User: The target is a DUF4825 domain-containing protein from Staphylococcaceae, possibly a single domain of it: MKTKLSFMSLLVGIMLLSACSGGSDDNLMDMGSLTEGSWMGYNGEAVENEEMMTTDYIDYDPSNTYEINRSSYVSYFNGEDFIETIQYSGEPPMTLNTVEEADRIMVSFNQYNEDSINLTTAE

The starting binder is a nanobody, numbered sequentially rather than by an antibody scheme: QLQLVESGGGLVQAGGSLRLSCTASGSTDDMGWFRQGPGKEREFVAYILSSDGSTYYADSVKGRFTISRDNAKNTLYLQMNSLKSEDTAVYYCAAEASPRDLGMVWGKGTRVTVSS

Predicted complex (target, then binder):
């Protein structure tokens, strides 16, 4: 039935990095750990761009629905294995695609949106 | 509003070559090619930066496809060599229209069919 038990041991990253709540005001992005000057490209290689910033890994649960309020690239991973980067733009809030095999993501965005960008879960 | 028009698709035998073109109606930032095969989701093929012309490719096409851009003609190209049946897809041109608030514009696509 649901035996996504591929490892309970994924519990390792579980508690550490989660910001905590699924409330709409809580930003899941860790703005204290940004890499400046690049975005994670469509093939999983970093692409240099002085206006871009990229988060570290953010815990991701494909059973949740996620929303982002500013245009961005979201890169999906299973562990450290890159799956894909999807660009989100348009009228906020933009709902992220569900990527069933992913367990973490990175978000790349233009630095001019640093003070406003917000990744949240929707109930 | 920015429009992208692809051309150059067609039927080709495995091992053959095609060159796709995409003409933009106005200024663009970075540009790229994506494709959607029968029954599949759209996937990345190649991307080229406006800043320095750096290129990026999906692993499945690396060494066989070459993306390039002619800024004077406002045209993006995809040279496809050593084509395989799995390259059969509708190929879409894409361009970023706004570097600060990423906006992606898509063409309507051009169909490539690779016969064995």
């Amino acid at each position: 039935m649901k035996t996504k038990l591929s490892f309970m041991s994924l519990l390792v990253g579980i508690m550490l990095l989660s910001a905590c709540s699924g409330g709409s005001d809580d930003n899941l992005m860790d703005m204290g750990s940004l890499t400046e000057g690049s975005w994670m490209g469509y093939n999983g290689e970093a692409v240099e761009n002085e206006e871009m910033m990229t988060t570290d890994y953010i815990d991701y649960d494909p059973s949740n629905t996620y929303e982002i309020n500013r245009s961005s690239y979201v890169s999906y991973f299973n562990g450290e294995d890159f799956i894909e980067t999807i660009q989100y733009s348009g009228e906020p809030p933009m709902t992220l695609n569900t990527v069933e095999e992913a367990d973490r993501i990175m978000v790349s965005f233009n630095q001019y949106n640093e003070d406003s960008i917000n990744l949240t879960t929707a109930e | 509003q920015l429009q992208l028009v692809e051309s150059g698709g067609g039927l080709v035998q495995a091992g053959g070559s095609l060159r796709l073109s995409c003409t933009a109606s106005g200024s663009t930032d970075d540009m790229g090619w994506f494709r959607q095969g029968p029954g599949k989701e759209r996937e990345f093929v190649a991307y080229i930066l406006s800043s320095d012309g750096s290129t990026y490719y999906a692993d499945s096409v690396k060494g066989r496809f070459t993306i390039s851009r002619d800024n004077a003609k406002n045209t993006l190209y995809l040279q496809m060599n050593s084509l395989k049946s799995e390259d059969t897809a509708v190929y879409y041109c894409a361009a970023e229209a706004s570097p600060r608030d990423l906006g992606m514009v898509w063409g309507k696509g051009t169909r490539v069919t690779v016969s064995s």

Where does it sit?

Model: All structures here are model-generated, and all binding effects are predicted from them rather than measured. Binder Phe34, Phe44, Tyr47, Leu49 and Tyr56 cover a patch formed by target Trp39, Tyr42, Asn43 and Val47. The binder's CDR3 loop, including positions 96 to 104, reaches target Arg70 through Tyr73, Gln87, Tyr112 and Asn113.

User: Each step makes replacements in the binder, working from the best design so far. What does Y56R do?

Model: Tyr56 rests against target Val47. The replacement underperforms in silico. Arginine meets target Asn43 and forms a salt bridge with Glu45, but binder Tyr57 loses its backbone hydrogen bond to target Asn43. The charge pair probably cannot repay that loss and the missing Val47 packing.

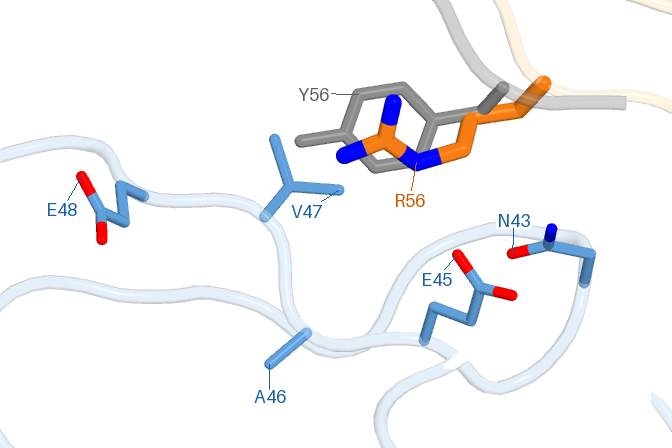
Y56R, with the old side chain gray, the new one orange and target residues, including Asn43, Glu45 and Val47, blue. Only one of the repeated predictions is pictured each time, with dashes for its possible hydrogen bonds; the text counts only contacts that most of the models share.

User: What about R100Y?

Model: Arg100 lies against target Tyr112 and makes a backbone hydrogen bond to Asn113. This variant underperforms badly in silico. It has no reliable predicted placement, so a poor fit for the rigid ring is only a guess.

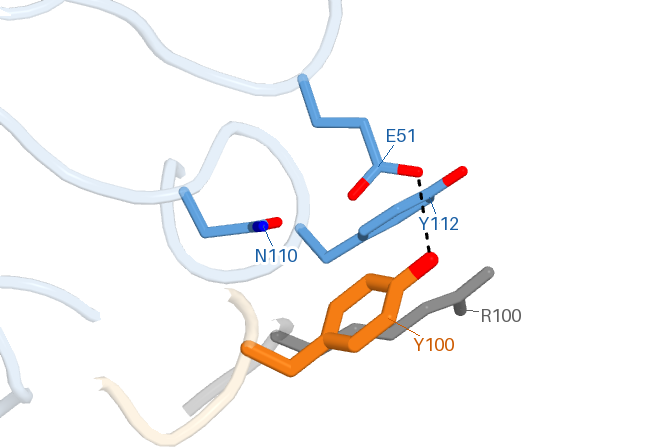
R100Y beside target Glu51, Asn110 and Tyr112.

User: And G103A?

Model: Gly103 grazes target Gln87 and Ser89. Alanine outperforms it in silico and is carried forward. It only brushes Ser89, so direct contact explains little; it may steady the loop by restricting the backbone.

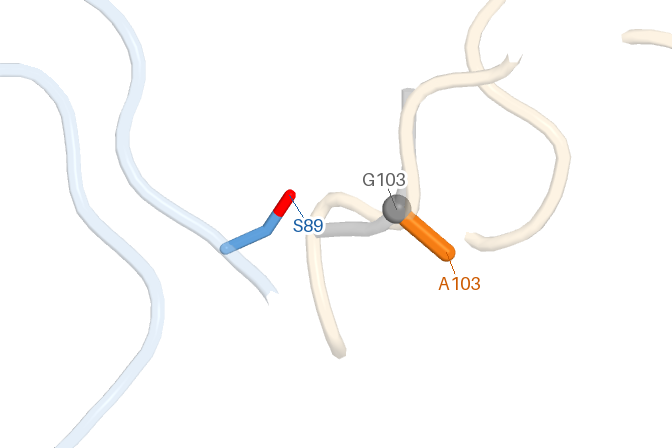
G103A near target Ser89.

User: How does L102K fare?

Model: Leu102 nestles against target Ser71, Ser72 and Tyr73, with backbone hydrogen bonds to Gln87 and Ser89. In silico, lysine underperforms. Of those contacts it keeps only the Gln87 bond, although binder Met104 gains a backbone bond to target Ser89. This patch seems to prefer a nonpolar side chain.

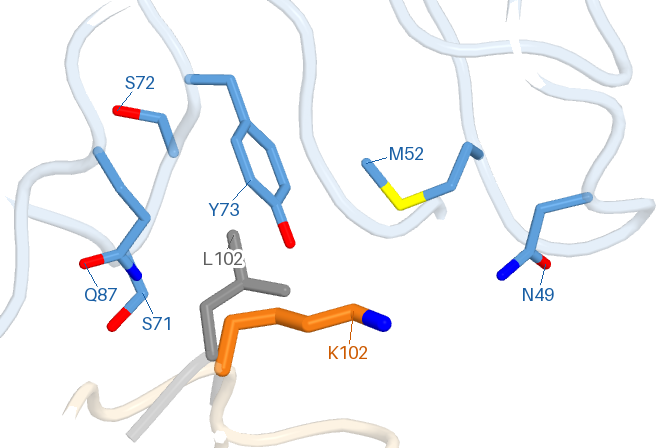
L102K with target Ser71, Ser72, Tyr73 and Gln87.

User: What happens with Y47L+D101L?

Model: Tyr47 presses against target Trp39 and Tyr42, while Asp101 has a backbone hydrogen bond to target Ser71. The pair underperforms by a wide margin in silico, and no dependable complex emerges. Lost aromatic packing is plausible, but neither replacement can be blamed separately.

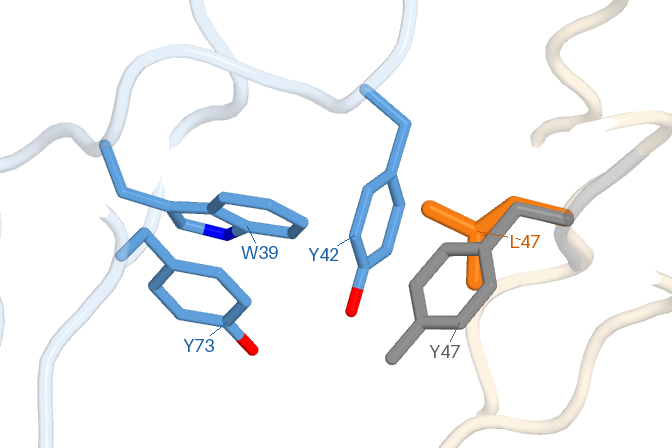
Y47L laid onto the earlier design's pose, with target Trp39, Tyr42 and Tyr73.

User: And M104D?

Model: Met104 leans on target Gln87. Aspartate greatly underperforms in silico. It hydrogen-bonds to Gln87, but the binder shifts position, perhaps because a negative charge is costly to shield from water here.

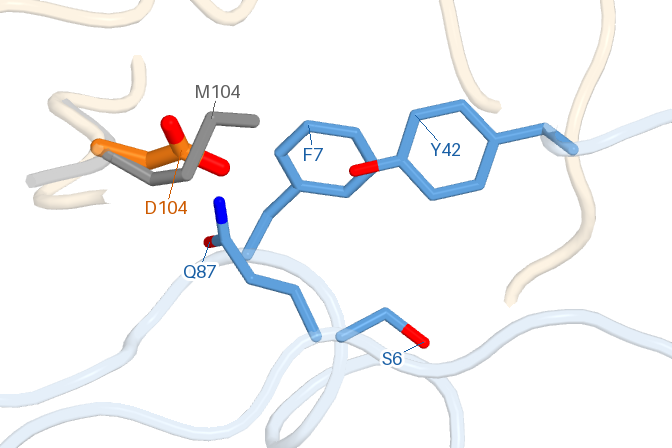
M104D, with the old binder laid onto the new pose, near target Ser6, Phe7, Tyr42 and Gln87.

User: What does D29Y+P99Q do?

Model: Asp29 has no consistent target partner, and Pro99 just reaches target Asn110. Together the replacements outperform the best design so far in silico, and both are kept. Gln99 makes a backbone hydrogen bond to target Asn110, and binder Arg100 regains one to target Asn113, while Tyr29 finds no lasting contact. Removing proline may let the loop settle better, though this step cannot divide the credit.

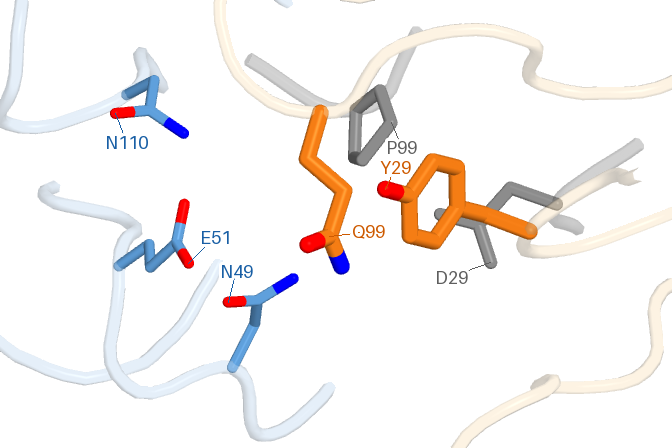
D29Y+P99Q with target Asn49, Glu51 and Asn110.

User: How about E96L?

Model: Glu96, hydrogen-bonded to target Tyr73 at the start, now only skims it. Leucine outperforms glutamate in silico and is retained. Its contacts with target Tyr73 and Gln87 are faint, so the benefit may come from removing a charge near the interface.

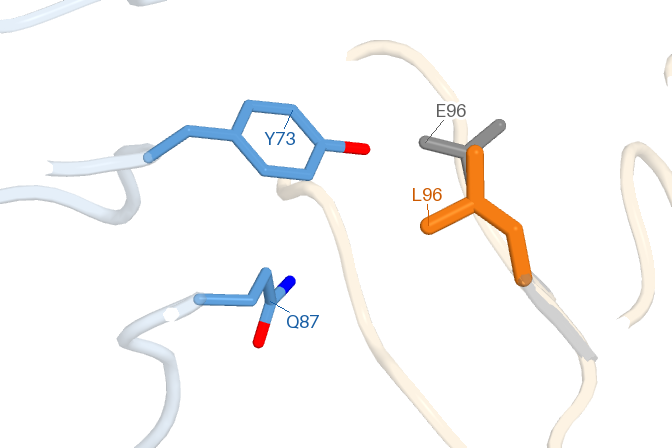
E96L beside target Tyr73 and Gln87.

User: And D30A?

Model: Asp30 makes only glancing contact with target Trp39. In silico, the variant underperforms severely. Alanine has no persistent target contact, but so small a change does not explain the drop. Aspartate might help shape its own loop.

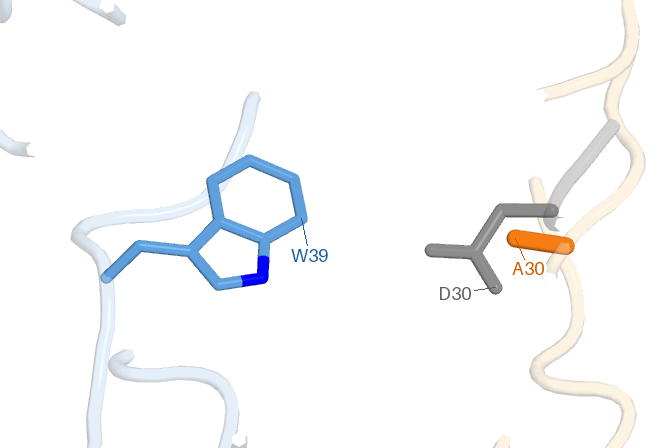
D30A near target Trp39.

User: What comes of L102F?

Model: Leu102 now fits against target Met52, Ser71, Ser72 and Tyr73, with a backbone hydrogen bond to Gln87. Phenylalanine underperforms in silico. It keeps all of these, adding packing against target Gln87 and a backbone bond to Ser89, so the contacts do not account for the result. The flat ring may suit the space less well than branched leucine.

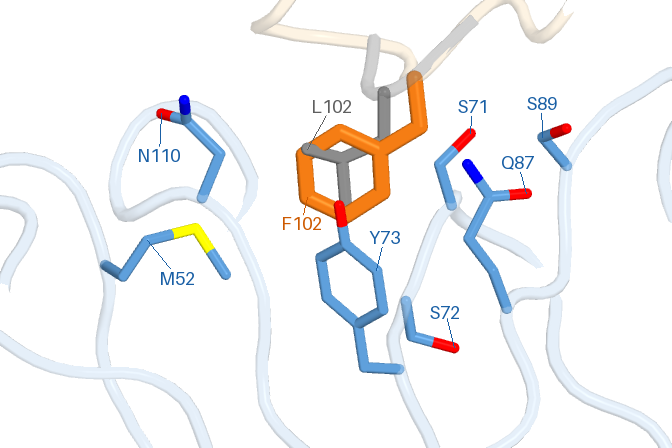
L102F among target Met52, Ser71, Ser72, Tyr73, Gln87 and Ser89.

User: What about R100V+D101V?

Model: Arg100 rests on target Tyr112, and Asp101 makes a backbone hydrogen bond to target Ser71. This step underperforms in silico. The valines preserve both contacts, but binder Met104 loses its packing against target Gln87. Adjacent beta-branched residues may distort the loop.

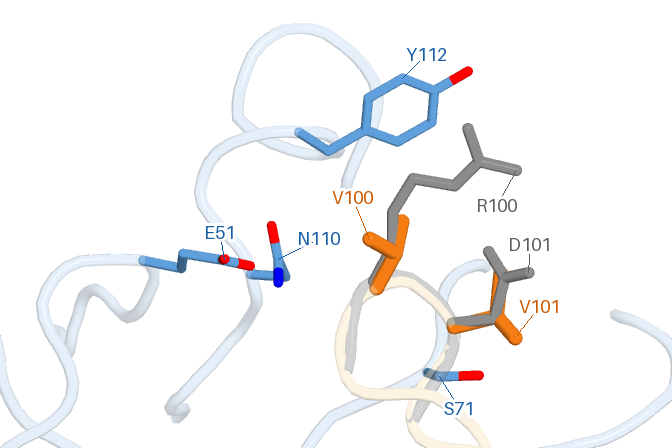
R100V+D101V with target Ser71, Asn110 and Tyr112.

User: And L49F?

Model: Leu49 sits against target Val47. The replacement underperforms heavily in silico. Phenylalanine reaches target Trp39 as well as Val47, and binder Tyr56 gains target Tyr42, but binder Phe44 loses target Asn43. The extra bulk probably disturbs the surrounding fit.

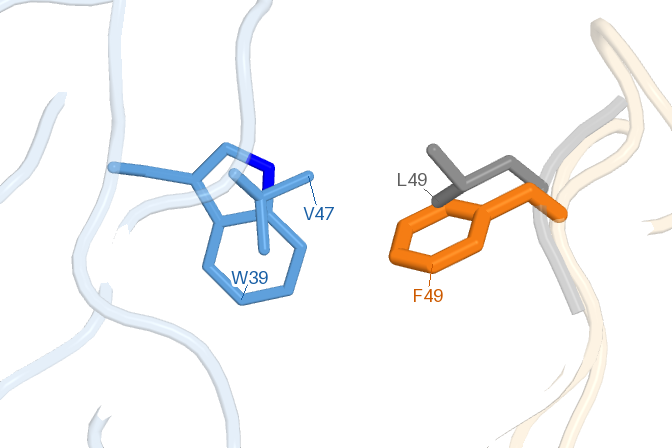
L49F beside target Trp39 and Val47.

User: How does Y47W+R100L do?

Model: Tyr47 contacts target Trp39 and Tyr42, and Arg100 contacts target Tyr112. The pair comes out about level in silico and is not adopted. Both positions keep their partners, and Leu100 adds target Asn110. An aliphatic chain may therefore supply much of what arginine offers.

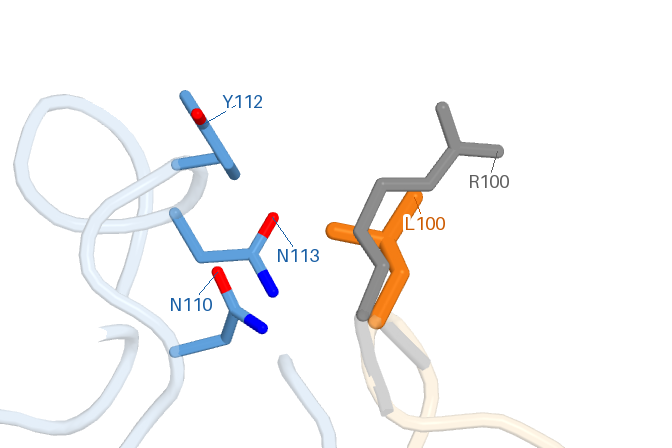
R100L with target Asn110, Tyr112 and Asn113.

User: And Y47W alone?

Model: Again, Tyr47 starts against target Trp39 and Tyr42. Tryptophan roughly matches it in silico, so tyrosine stays. The partners are unchanged, suggesting that either aromatic serves and that R100L was close to neutral too.

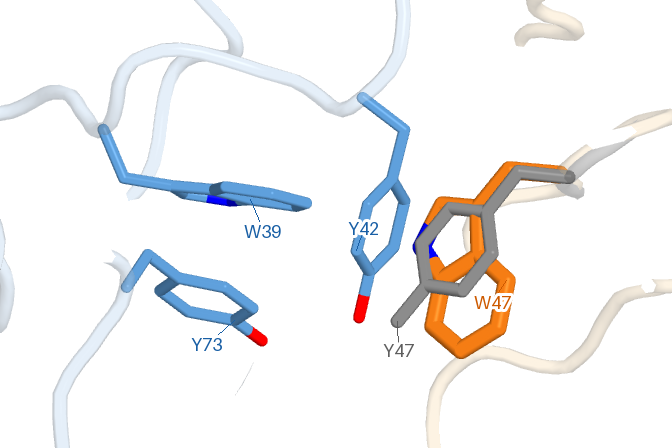
Y47W near target Trp39, Tyr42 and Tyr73.

User: What does M104T do?

Model: Met104 lies along target Gln87. The outcome in silico is essentially unchanged, and methionine remains. Threonine hydrogen-bonds to Gln87, as aspartate did, which hints that aspartate's trouble was its charge.

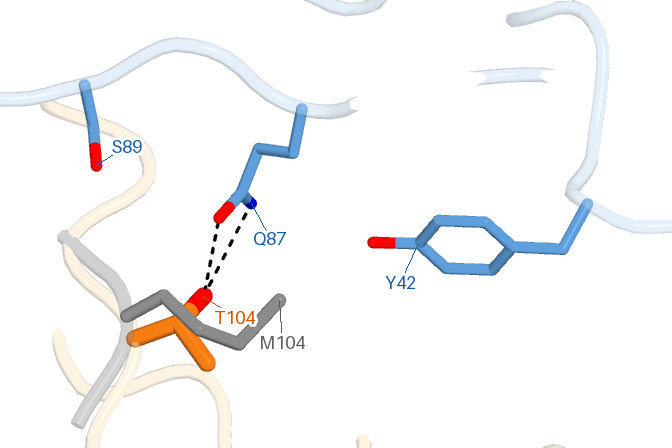
M104T with target Tyr42, Gln87 and Ser89.

User: How about L96Y?

Model: Leu96 lightly brushes target Tyr73 and Gln87. Tyrosine underperforms it by far in silico. The binder cannot be placed with confidence; possibly the ring is too large for this space.

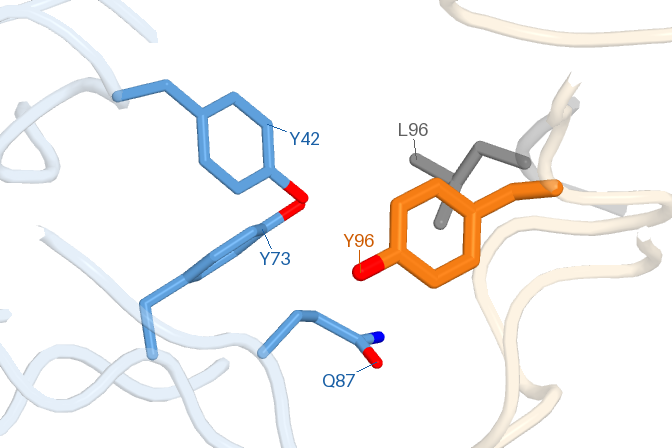
L96Y laid onto the earlier design's pose, with target Tyr42, Tyr73 and Gln87.

User: And D52N?

Model: Asp52 has no stable contact with the target. The variant about ties the best design so far in silico and is set aside. Asparagine finds no steady partner either, so this charge probably matters little.

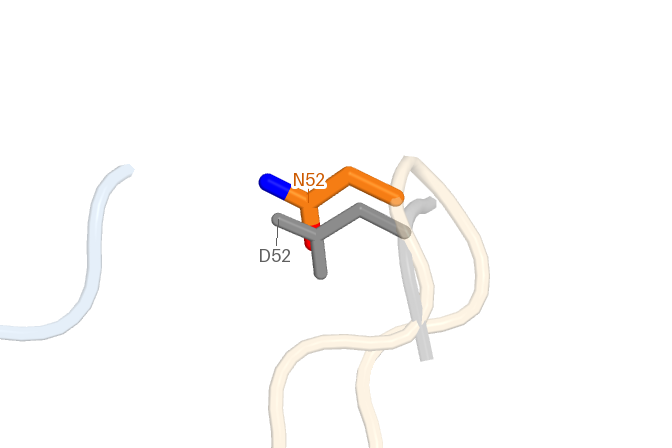
D52N, with no target residue close enough to draw.

User: What happens with M104I?

Model: Met104 still rests on target Gln87. Isoleucine performs on a par in silico and is not taken up. It packs against the same residue, suggesting some freedom of shape here.

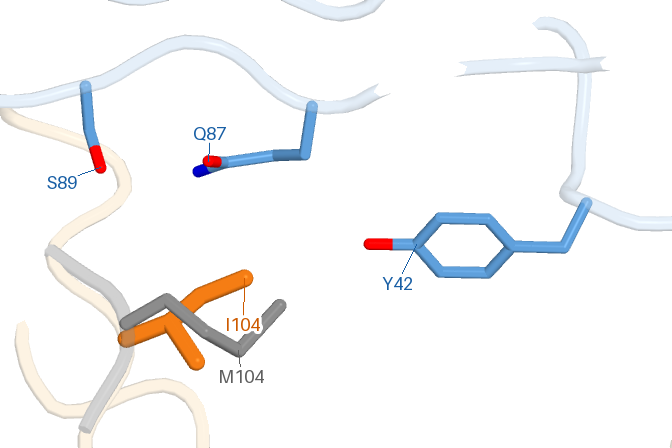
M104I beside target Tyr42, Gln87 and Ser89.

User: Which design ranks highest overall?

Model: The one carrying D29Y+E96L+P99Q+G103A, which far outperforms the start in silico and has a confidently predicted interface: QLQLVESGGGLVQAGGSLRLSCTASGSTYDMGWFRQGPGKEREFVAYILSSDGSTYYADSVKGRFTISRDNAKNTLYLQMNSLKSEDTAVYYCAALASQRDLAMVWGKGTRVTVSS

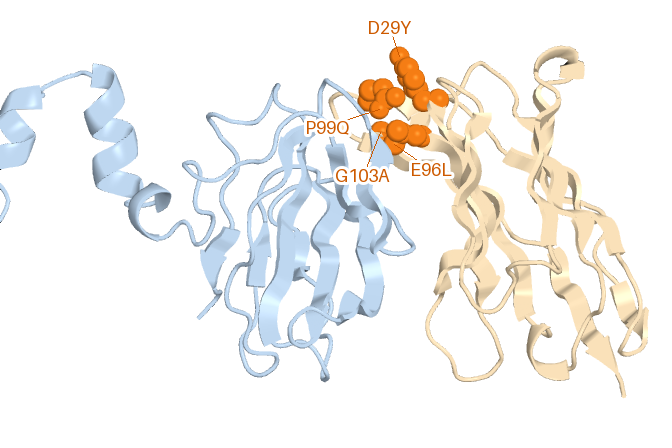
The final complex, with the target pale blue, the binder pale orange and side chains that differ from the start as orange spheres.

User: What does this target want from a binder?

Model: The predictions favor two contact areas. In one, binder Phe34, Phe44 and Tyr47 gather around target Tyr42, with Tyr47 also meeting target Trp39. Binder Leu49 and Tyr56 cover target Val47, and binder Tyr57 makes a backbone hydrogen bond to target Asn43. This area favors tyrosine or tryptophan at binder position 47, leucine over phenylalanine at 49, and tyrosine over arginine at 56.

In the other, the binder's CDR3 sets Leu102 against target Met52 and Ser71 through Tyr73, Arg100 against target Tyr112, and Met104 against target Gln87. Backbone hydrogen bonds link binder positions 99, 101 and 102 to target Asn110, Ser71 and Gln87 respectively, and Gln99 also hydrogen-bonds to target Asn49. Here the predictions favor leucine at 96 and 102, alanine at 103, and glutamine at 99, assessed only alongside Tyr29. Position 100 appears to accept arginine or leucine, and 104 accepts uncharged methionine, threonine or isoleucine.

They disfavor tyrosine at binder positions 96 and 100, lysine or phenylalanine at 102, aspartate at 104, alanine at 30, and the pairs Y47L+D101L and R100V+D101V. Added contacts from a larger ring do not by themselves mean stronger predicted binding.